# Nanobody variants against an AlpA family phage regulatory protein

The target is an AlpA family phage regulatory protein from Gammaproteobacteria, or possibly one domain of it. The binder is a 117-residue nanobody (VHH).

Target sequence: MLNTTPTPTEILKQYAESERFCREAERKRITTLSRSQAWQLEKQGRFPKRRKIGNTNVWLLSDLLYWIAQQEEV

Starting nanobody: QVQLQESGGGLVQPGGSLRLSCAASGSTSRIFNMGWYRQAPGKQRELVAAIYINGKTNYADSVKGRFTISRDNAKNTVYLQMNSLKPEDTAVYYCTAFILRSDENYWGQGTQVTVSS

Here is the predicted structure of the unmutated complex.
Amino acid sequence: MLNTTPTPTEILKQYAESERFCREAERKRITTLSRSQAWQLEKQGRFPKRRKIGNTNVWLLSDLLYWIAQQEEV
Amino acid sequence: QVQLQESGGGLVQPGGSLRLSCAASGSTSRIFNMGWYRQAPGKQRELVAAIYINGKTNYADSVKGRFTISRDNAKNTVYLQMNSLKPEDTAVYYCTAFILRSDENYWGQGTQVTVSS
């Protein structure tokens, strides 16, 4: 069985979600990463890049769910 | 409508071990992630460990290799095995549960862990 990178549509369907922007507080609840942890990982290329709407940082939900899918299993 | 009950805190010597438990009840089928946060006096609450619905985990760097989060799906219970405990691990530990669809975050009442010689 081939393992491939899921499309945004595929990963959103996996969690029964629609695409949306997530602000800092929701990003934190979804990923459990603190603001500083997320920033450190982003600088290393290991977390989705934030986007700006006005002065507000946002992330795509599909990007956050994909990041979760890449984490280590227990 | 999720209720969380923590147990397993206490006093332990440096180098010792403790196992925390958190039982979830209520509308548990929609829980996206569960985890543990801690807060020491005068400090902000910080992540310790989290386990997502897909079984993936996240650990704070300060506990990686010493703490292990696990989940018993049949009991809707998460555990935090804490080994090689240090005085800086002293804090109130809170269990959390997050429901993605409704963006609801639930917290337990906390359990004290004290690491002291």

The site on the target combines helices and loops. The helices supply Tyr15, Ile30, Leu65 and Ile68, along with charged Glu26 and Arg29. The loops supply Ala16, Glu17, Thr32 and the C-terminal tail, Gln71 to Val74.

Residues are numbered sequentially along each chain, not by an antibody scheme. All structures and outcomes here are computed predictions, not measurements. Each variant is made from, and compared with, the working design, meaning the best one so far.

## G55N

G55N, in CDR2, is predicted to leave the binder holding the target less tightly. Binder Gly55 makes a backbone-to-backbone hydrogen bond with target Val74. The variant cannot be placed reliably on the target, so its contacts offer no explanation, and the starting design stays.

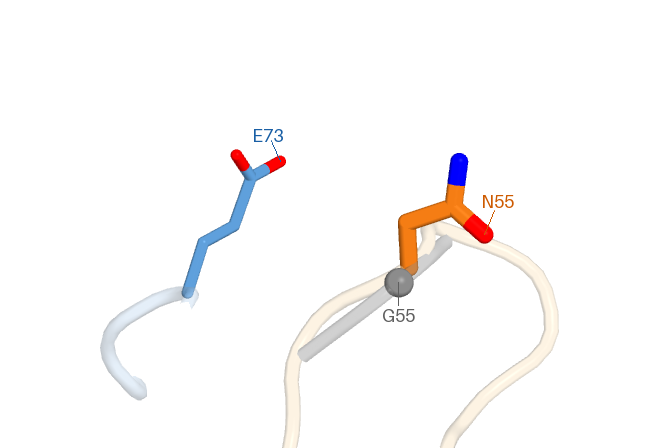
G55N beside target Glu73, with the old side chain in gray, the new one in orange and the target in blue. Each close-up shows one of several predicted models, with close polar atoms joined by dashes; a bond that most other predictions lack is treated as absent in the text.

## N58D

The computed binding call for N58D, in CDR2, is a large loss. Binder Asn58 hydrogen-bonds to target Thr32, whereas the aspartate variant has no dependable binding mode. Aspartate keeps the shape but gives up a hydrogen-bond donor and adds a charge, either of which may be the cause. Asn58 is retained.

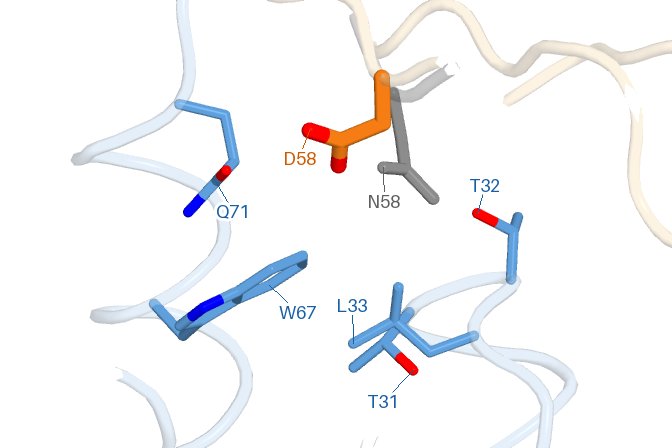
N58D laid onto the earlier design's pose, with target Thr31, Thr32, Leu33, Trp67 and Gln71.

## F98Y

With F98Y in CDR3, the binder is expected to bind more tightly. Both rings lie against target Arg29 and Ile30. The added hydroxyl may suit the polar surroundings of the arginine, but no new hydrogen bond appears, and binder Thr57 loses its backbone-to-backbone bond with target Glu72. The contacts therefore leave the gain unexplained. F98Y enters the working design.

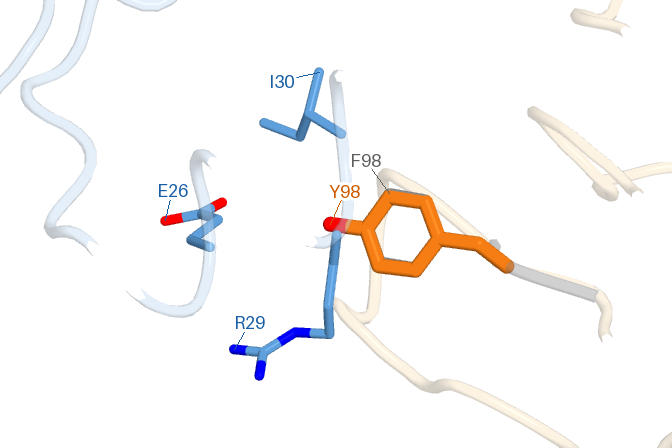
F98Y with target Glu26, Arg29 and Ile30.

## I53V

Predicted binding after I53V, in CDR2, is about the same. Isoleucine and valine both rest against target Tyr15, which suggests that the extra carbon of isoleucine adds little. The working design keeps Ile53.

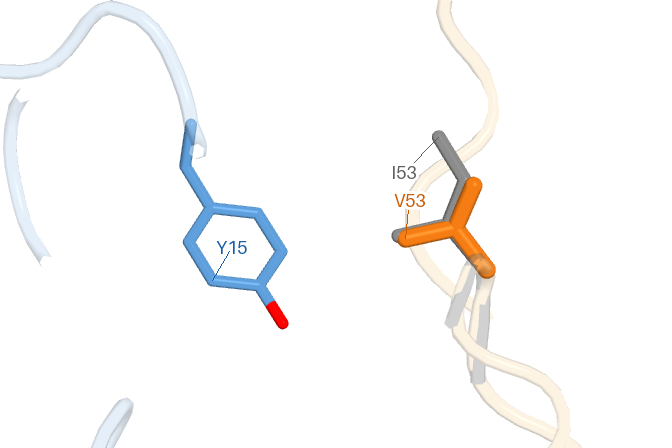
I53V next to target Tyr15.

## R101K

The CDR3 variant R101K is modelled as roughly affinity-preserving. Binder Arg101 only grazes target Glu17, while lysine hydrogen-bonds to the backbone of target Ala16. The two long, positive side chains seem to serve about equally well, and Arg101 stays.

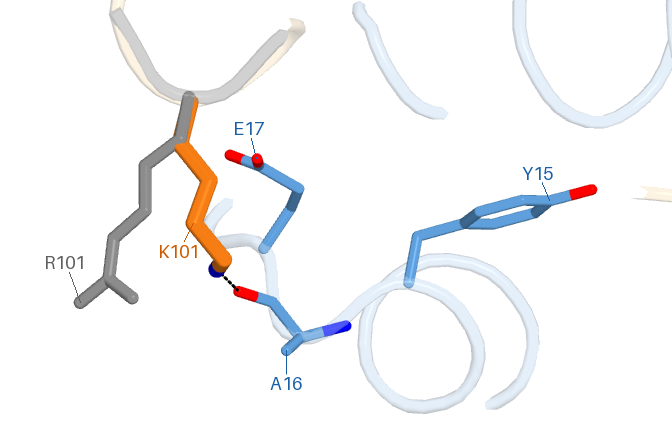
R101K with target Tyr15, Ala16 and Glu17.

## L100H

Here L100H, in CDR3, sharply lowers predicted binding. Binder Leu100 sits against target Glu17 and Ile30, and with histidine no convincing complex emerges. A polar, rigid ring is plausibly a poor replacement for an aliphatic side chain next to isoleucine. The mutation is dropped.

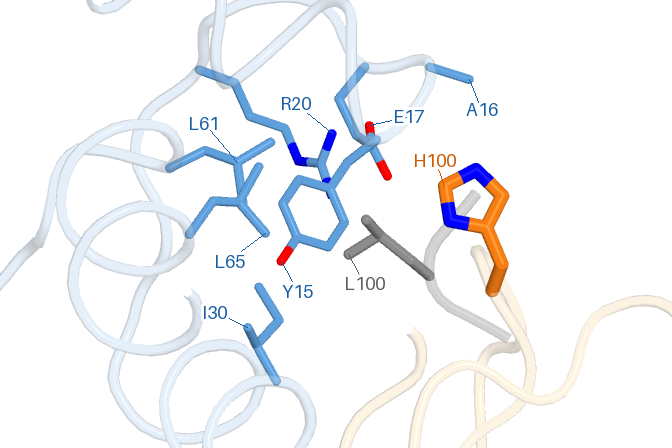
L100H among target Tyr15, Glu17, Arg20, Ile30 and Leu65.

## K56P and L100M

Together, K56P in CDR2 and L100M in CDR3 are predicted to leave the binder less tightly bound. Proline keeps the lysine's contacts with target Gln71 and Glu73 but loses its hydrogen bond to the Gln71 backbone. Methionine keeps the leucine's contacts with target Glu17 and Ile30 and also reaches Leu65.

The missing bond or proline's constraint on the loop could be responsible, as could methionine's flexibility. Their effects cannot be separated, and neither mutation is kept.

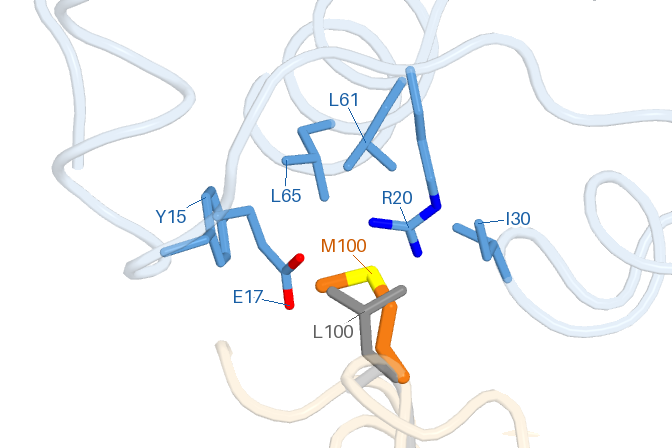
L100M with target Tyr15, Glu17, Ile30 and Leu65.

## N54R

The computed call for N54R, in CDR2, is a loss. Binder Asn54 lightly brushes target Tyr15, Ile68, Ala69 and Glu73. Arginine forms a hydrogen bond to target Tyr15, and the backbone of binder Tyr59 gains one to target Gln37. These additions do not explain a loss, though confining a long, charged side chain may cost more than they return. Asn54 remains.

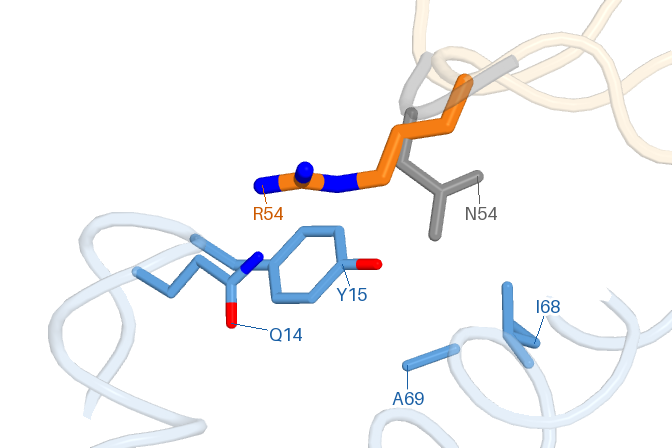
N54R with target Gln14, Tyr15, Ile68 and Ala69.

## F32Y

Once F32Y is made in CDR1, the binder is expected to bind far more loosely. Binder Phe32 nestles among target Tyr15, Ile30, Leu65 and Ile68, while the tyrosine variant finds no reliable placement. This largely nonpolar patch probably lacks either the room or a partner for the hydroxyl. Phe32 is kept.

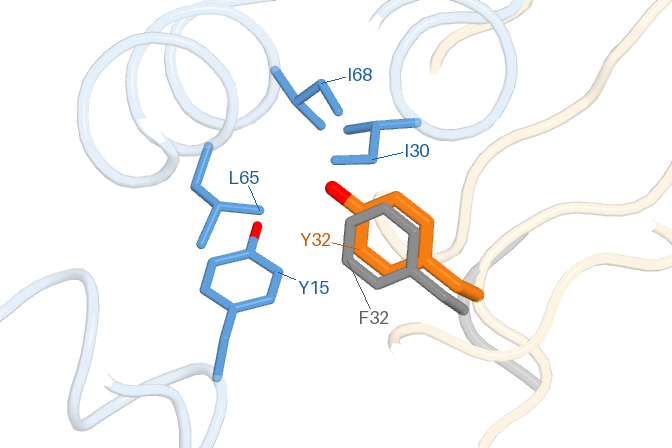
F32Y among target Tyr15, Ile30, Leu65 and Ile68.

## F32A and R101V

Predicted binding after F32A in CDR1 and R101V in CDR3 is greatly reduced. The modelled complex is too uncertain to assign new contacts. Alanine removes the ring that meets the target's nonpolar patch, whereas valine replaces an arginine that hardly reaches target Glu17. That makes F32A the likelier cause, although neither mutation is tested alone. Both are discarded.

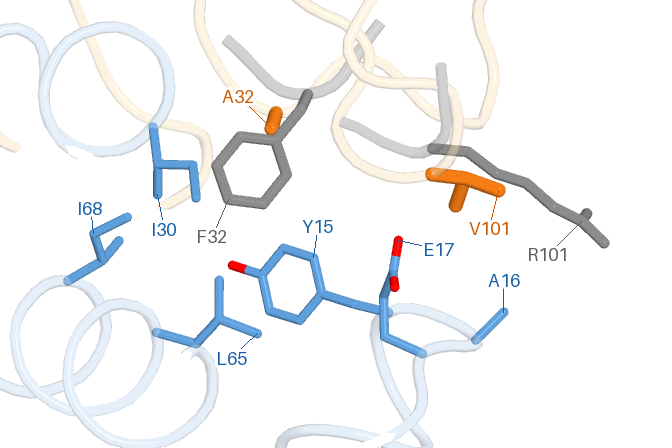
F32A and R101V with target Tyr15, Ala16, Glu17, Ile30, Leu65 and Ile68.

## N33L and I53V

The variant pairing N33L in CDR1 with I53V in CDR2 is modelled as affinity-enhancing. Binder Asn33 hydrogen-bonds to the backbone of target Arg29 and Ile30, and leucine trades those bonds for packing against target Thr32. Valine maintains the contact with target Tyr15.

The neighbours adjust too. Binder Tyr52 exchanges a hydrogen bond to target Thr32 for one to the Ile30 backbone, binder Ala50 loses contact with that threonine, and binder Lys56 gains packing against target Ile68 and Ala69.

Since I53V alone changes little in the same working design, the gain seems to need N33L, by itself or with the valine. Leucine may suit the threonine's methyl group. Both mutations are carried forward.

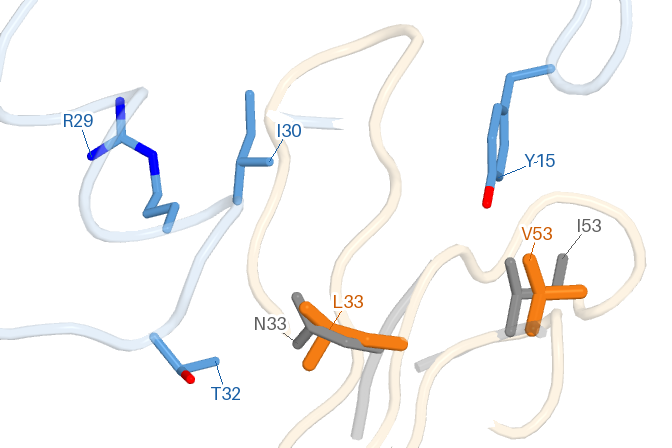
N33L and I53V with target Tyr15, Arg29, Ile30 and Thr32.

## D103N

Here D103N, in CDR3, lowers predicted binding. Binder Asp103 forms a salt bridge with target Arg29 while lying against the like-charged target Glu26. Asparagine removes that repulsion and keeps the packing, but offers the arginine only a hydrogen bond. The salt bridge appears to be worth more than the repulsion costs, and Asp103 stays.

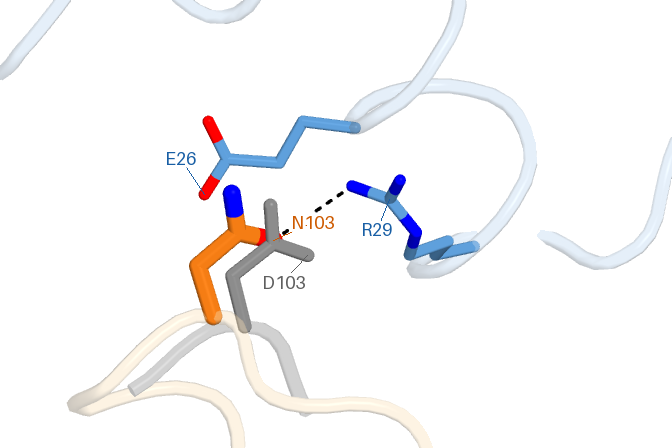
D103N with target Glu26 and Arg29.

## Y98W

Y98W, in CDR3, is predicted to leave the binder holding the target far less tightly. Binder Tyr98 lies against target Arg29 and Ile30, but tryptophan yields no trustworthy arrangement. Phenylalanine and tyrosine both fit here, so the double ring is probably too bulky or poorly shaped. Tyr98 is retained.

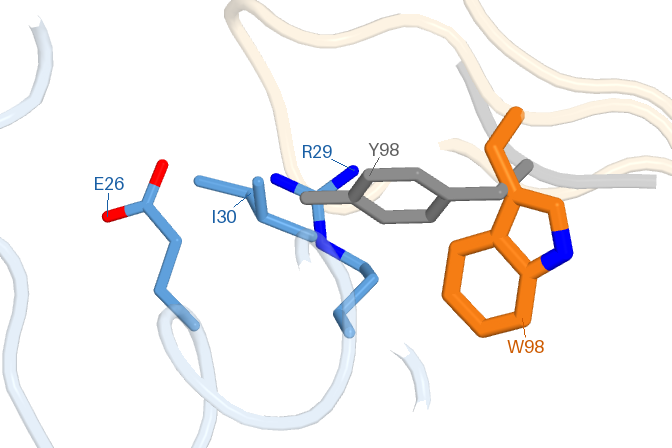
Y98W with target Glu26, Arg29 and Ile30.

## Y52L and Y98W

The computed call for Y52L in CDR2 with Y98W in CDR3 is a large loss. Binder Tyr52 hydrogen-bonds to the backbone of target Ile30 and Thr31 and leans on Ile68. A leucine side chain cannot make those bonds, and the variant has no credible bound position. However, replacing binder Tyr98 with tryptophan is already very damaging alone, so the effect of Y52L is unknown. Neither is adopted.

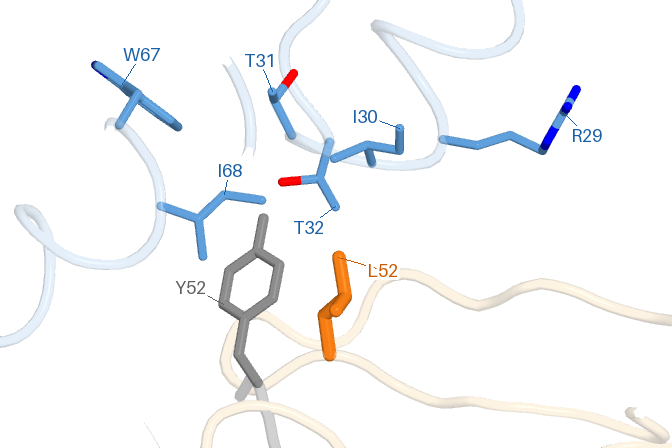
Y52L with target Ile30, Thr31, Thr32, Trp67 and Ile68.

## I51W

With I51W in CDR2, the binder is expected to bind much as before. Binder Ile51 rests on target Val74, which tryptophan only skims. Binder Tyr52 shifts a hydrogen bond from the target's Ile30 backbone to Thr32, and binder Lys56 loses contact with target Ile68. Either these changes balance or close packing at this position matters little. Ile51 stays.

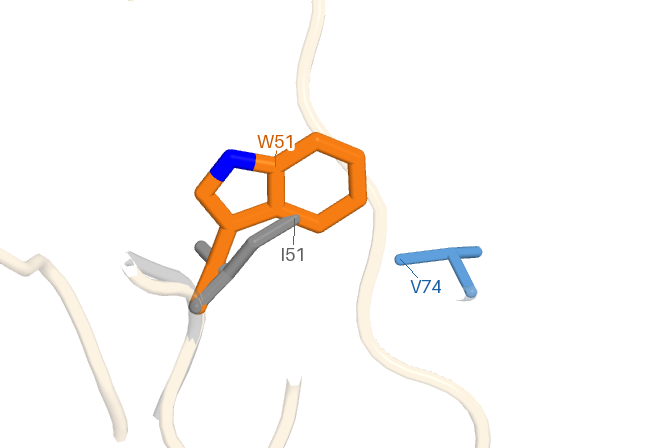
I51W beside target Val74.

## G55N on the updated working design

Predicted binding after G55N, in a binder now carrying N33L, I53V and F98Y, is improved. Like glycine, the CDR2 asparagine makes a backbone-to-backbone hydrogen bond with target Val74, so the contacts do not reveal the reason. The same mutation is unfavorable in the starting design, suggesting that its effect depends on the surrounding sequence. G55N joins the working design.

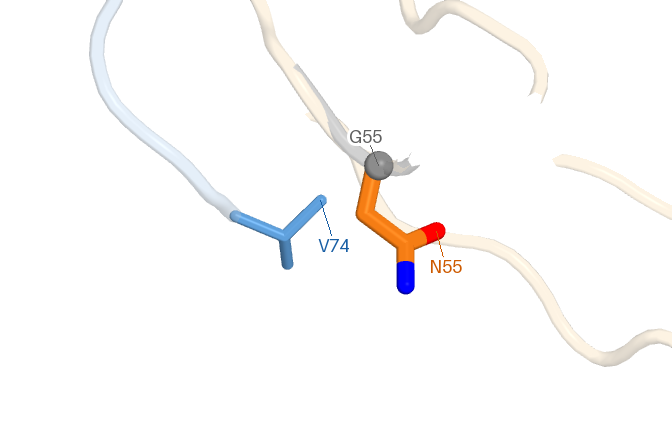
G55N beside target Val74.

## K56S

The CDR2 variant K56S is modelled as strongly affinity-lowering. Binder Lys56 runs along target Ile68, Ala69, Gln71 and Glu73, hydrogen-bonding to the backbone of Ala69 and Gln71 and forming a salt bridge with Glu73. Serine manages only contact with target Gln71 and a bond to the Ile68 backbone.

Elsewhere, binder Thr57 loses a bond to the backbone of target Glu72, binder Arg101 loses a salt bridge with target Glu17, and binder Tyr52 again switches from target Ile30 to Thr32. Lysine's reach and charge both seem to matter beside this acidic tail, and it is kept.

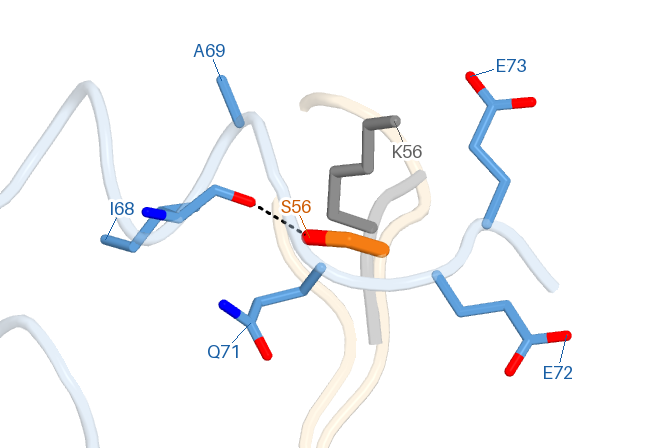
K56S with target Ile68, Ala69, Gln71, Glu72 and Glu73.

## F32P

Here F32P, in CDR1, greatly lowers predicted binding. The ring that meets target Tyr15, Ile30, Leu65 and Ile68 is gone, and the complex cannot be modelled with confidence. Proline probably covers too little of the patch and may also distort the loop. Phe32 remains.

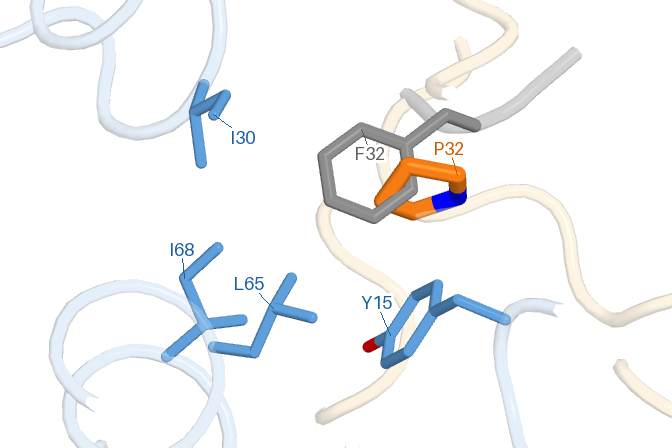
F32P among target Tyr15, Ile30, Leu65 and Ile68.

## The resulting design

The best design carries N33L, I53V, G55N and F98Y. Its predicted binding is far better than that of the starting nanobody, and its interface is modelled with confidence.

Final sequence: QVQLQESGGGLVQPGGSLRLSCAASGSTSRIFLMGWYRQAPGKQRELVAAIYVNNKTNYADSVKGRFTISRDNAKNTVYLQMNSLKPEDTAVYYCTAYILRSDENYWGQGTQVTVSS

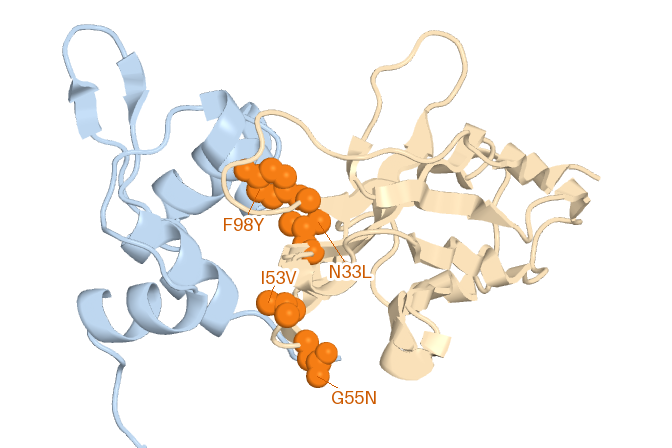
The whole final complex, with the target in pale blue, the binder in pale orange and the side chains that differ from the start as orange spheres.

## What this target wants from a binder

The predictions favor closely fitted nonpolar side chains around target Tyr15, Ile30, Leu65 and Ile68, supplied by binder Phe32 and Leu100. Against target Arg29 and Ile30, they favor a single aromatic ring at binder position 98, with tyrosine ahead of phenylalanine. Binder Leu33, tested together with Val53, is favored beside target Thr32.

Polar contacts surround this core. The target's tail is held by the long, positive binder Lys56 and by backbone pairing from binder Asn55 and Thr57, although Asn55 helps only in the later sequence context. Binder Tyr52 and Asn58 hydrogen-bond along target Ile30 to Thr32. Aspartate is preferred at binder position 103 near target Arg29, though the final model shows a backbone hydrogen bond there in place of the salt bridge. Binder positions 51, 53 and 101 each tolerate the substitution tried there alone.

In the binder, the predictions argue against tyrosine or proline at 32, histidine at 100, tryptophan at 98, aspartate at 58 and serine at 56, and less strongly against arginine at 54 and asparagine at 103. They also disfavor F32A with R101V and K56P with L100M, each judged only as a pair.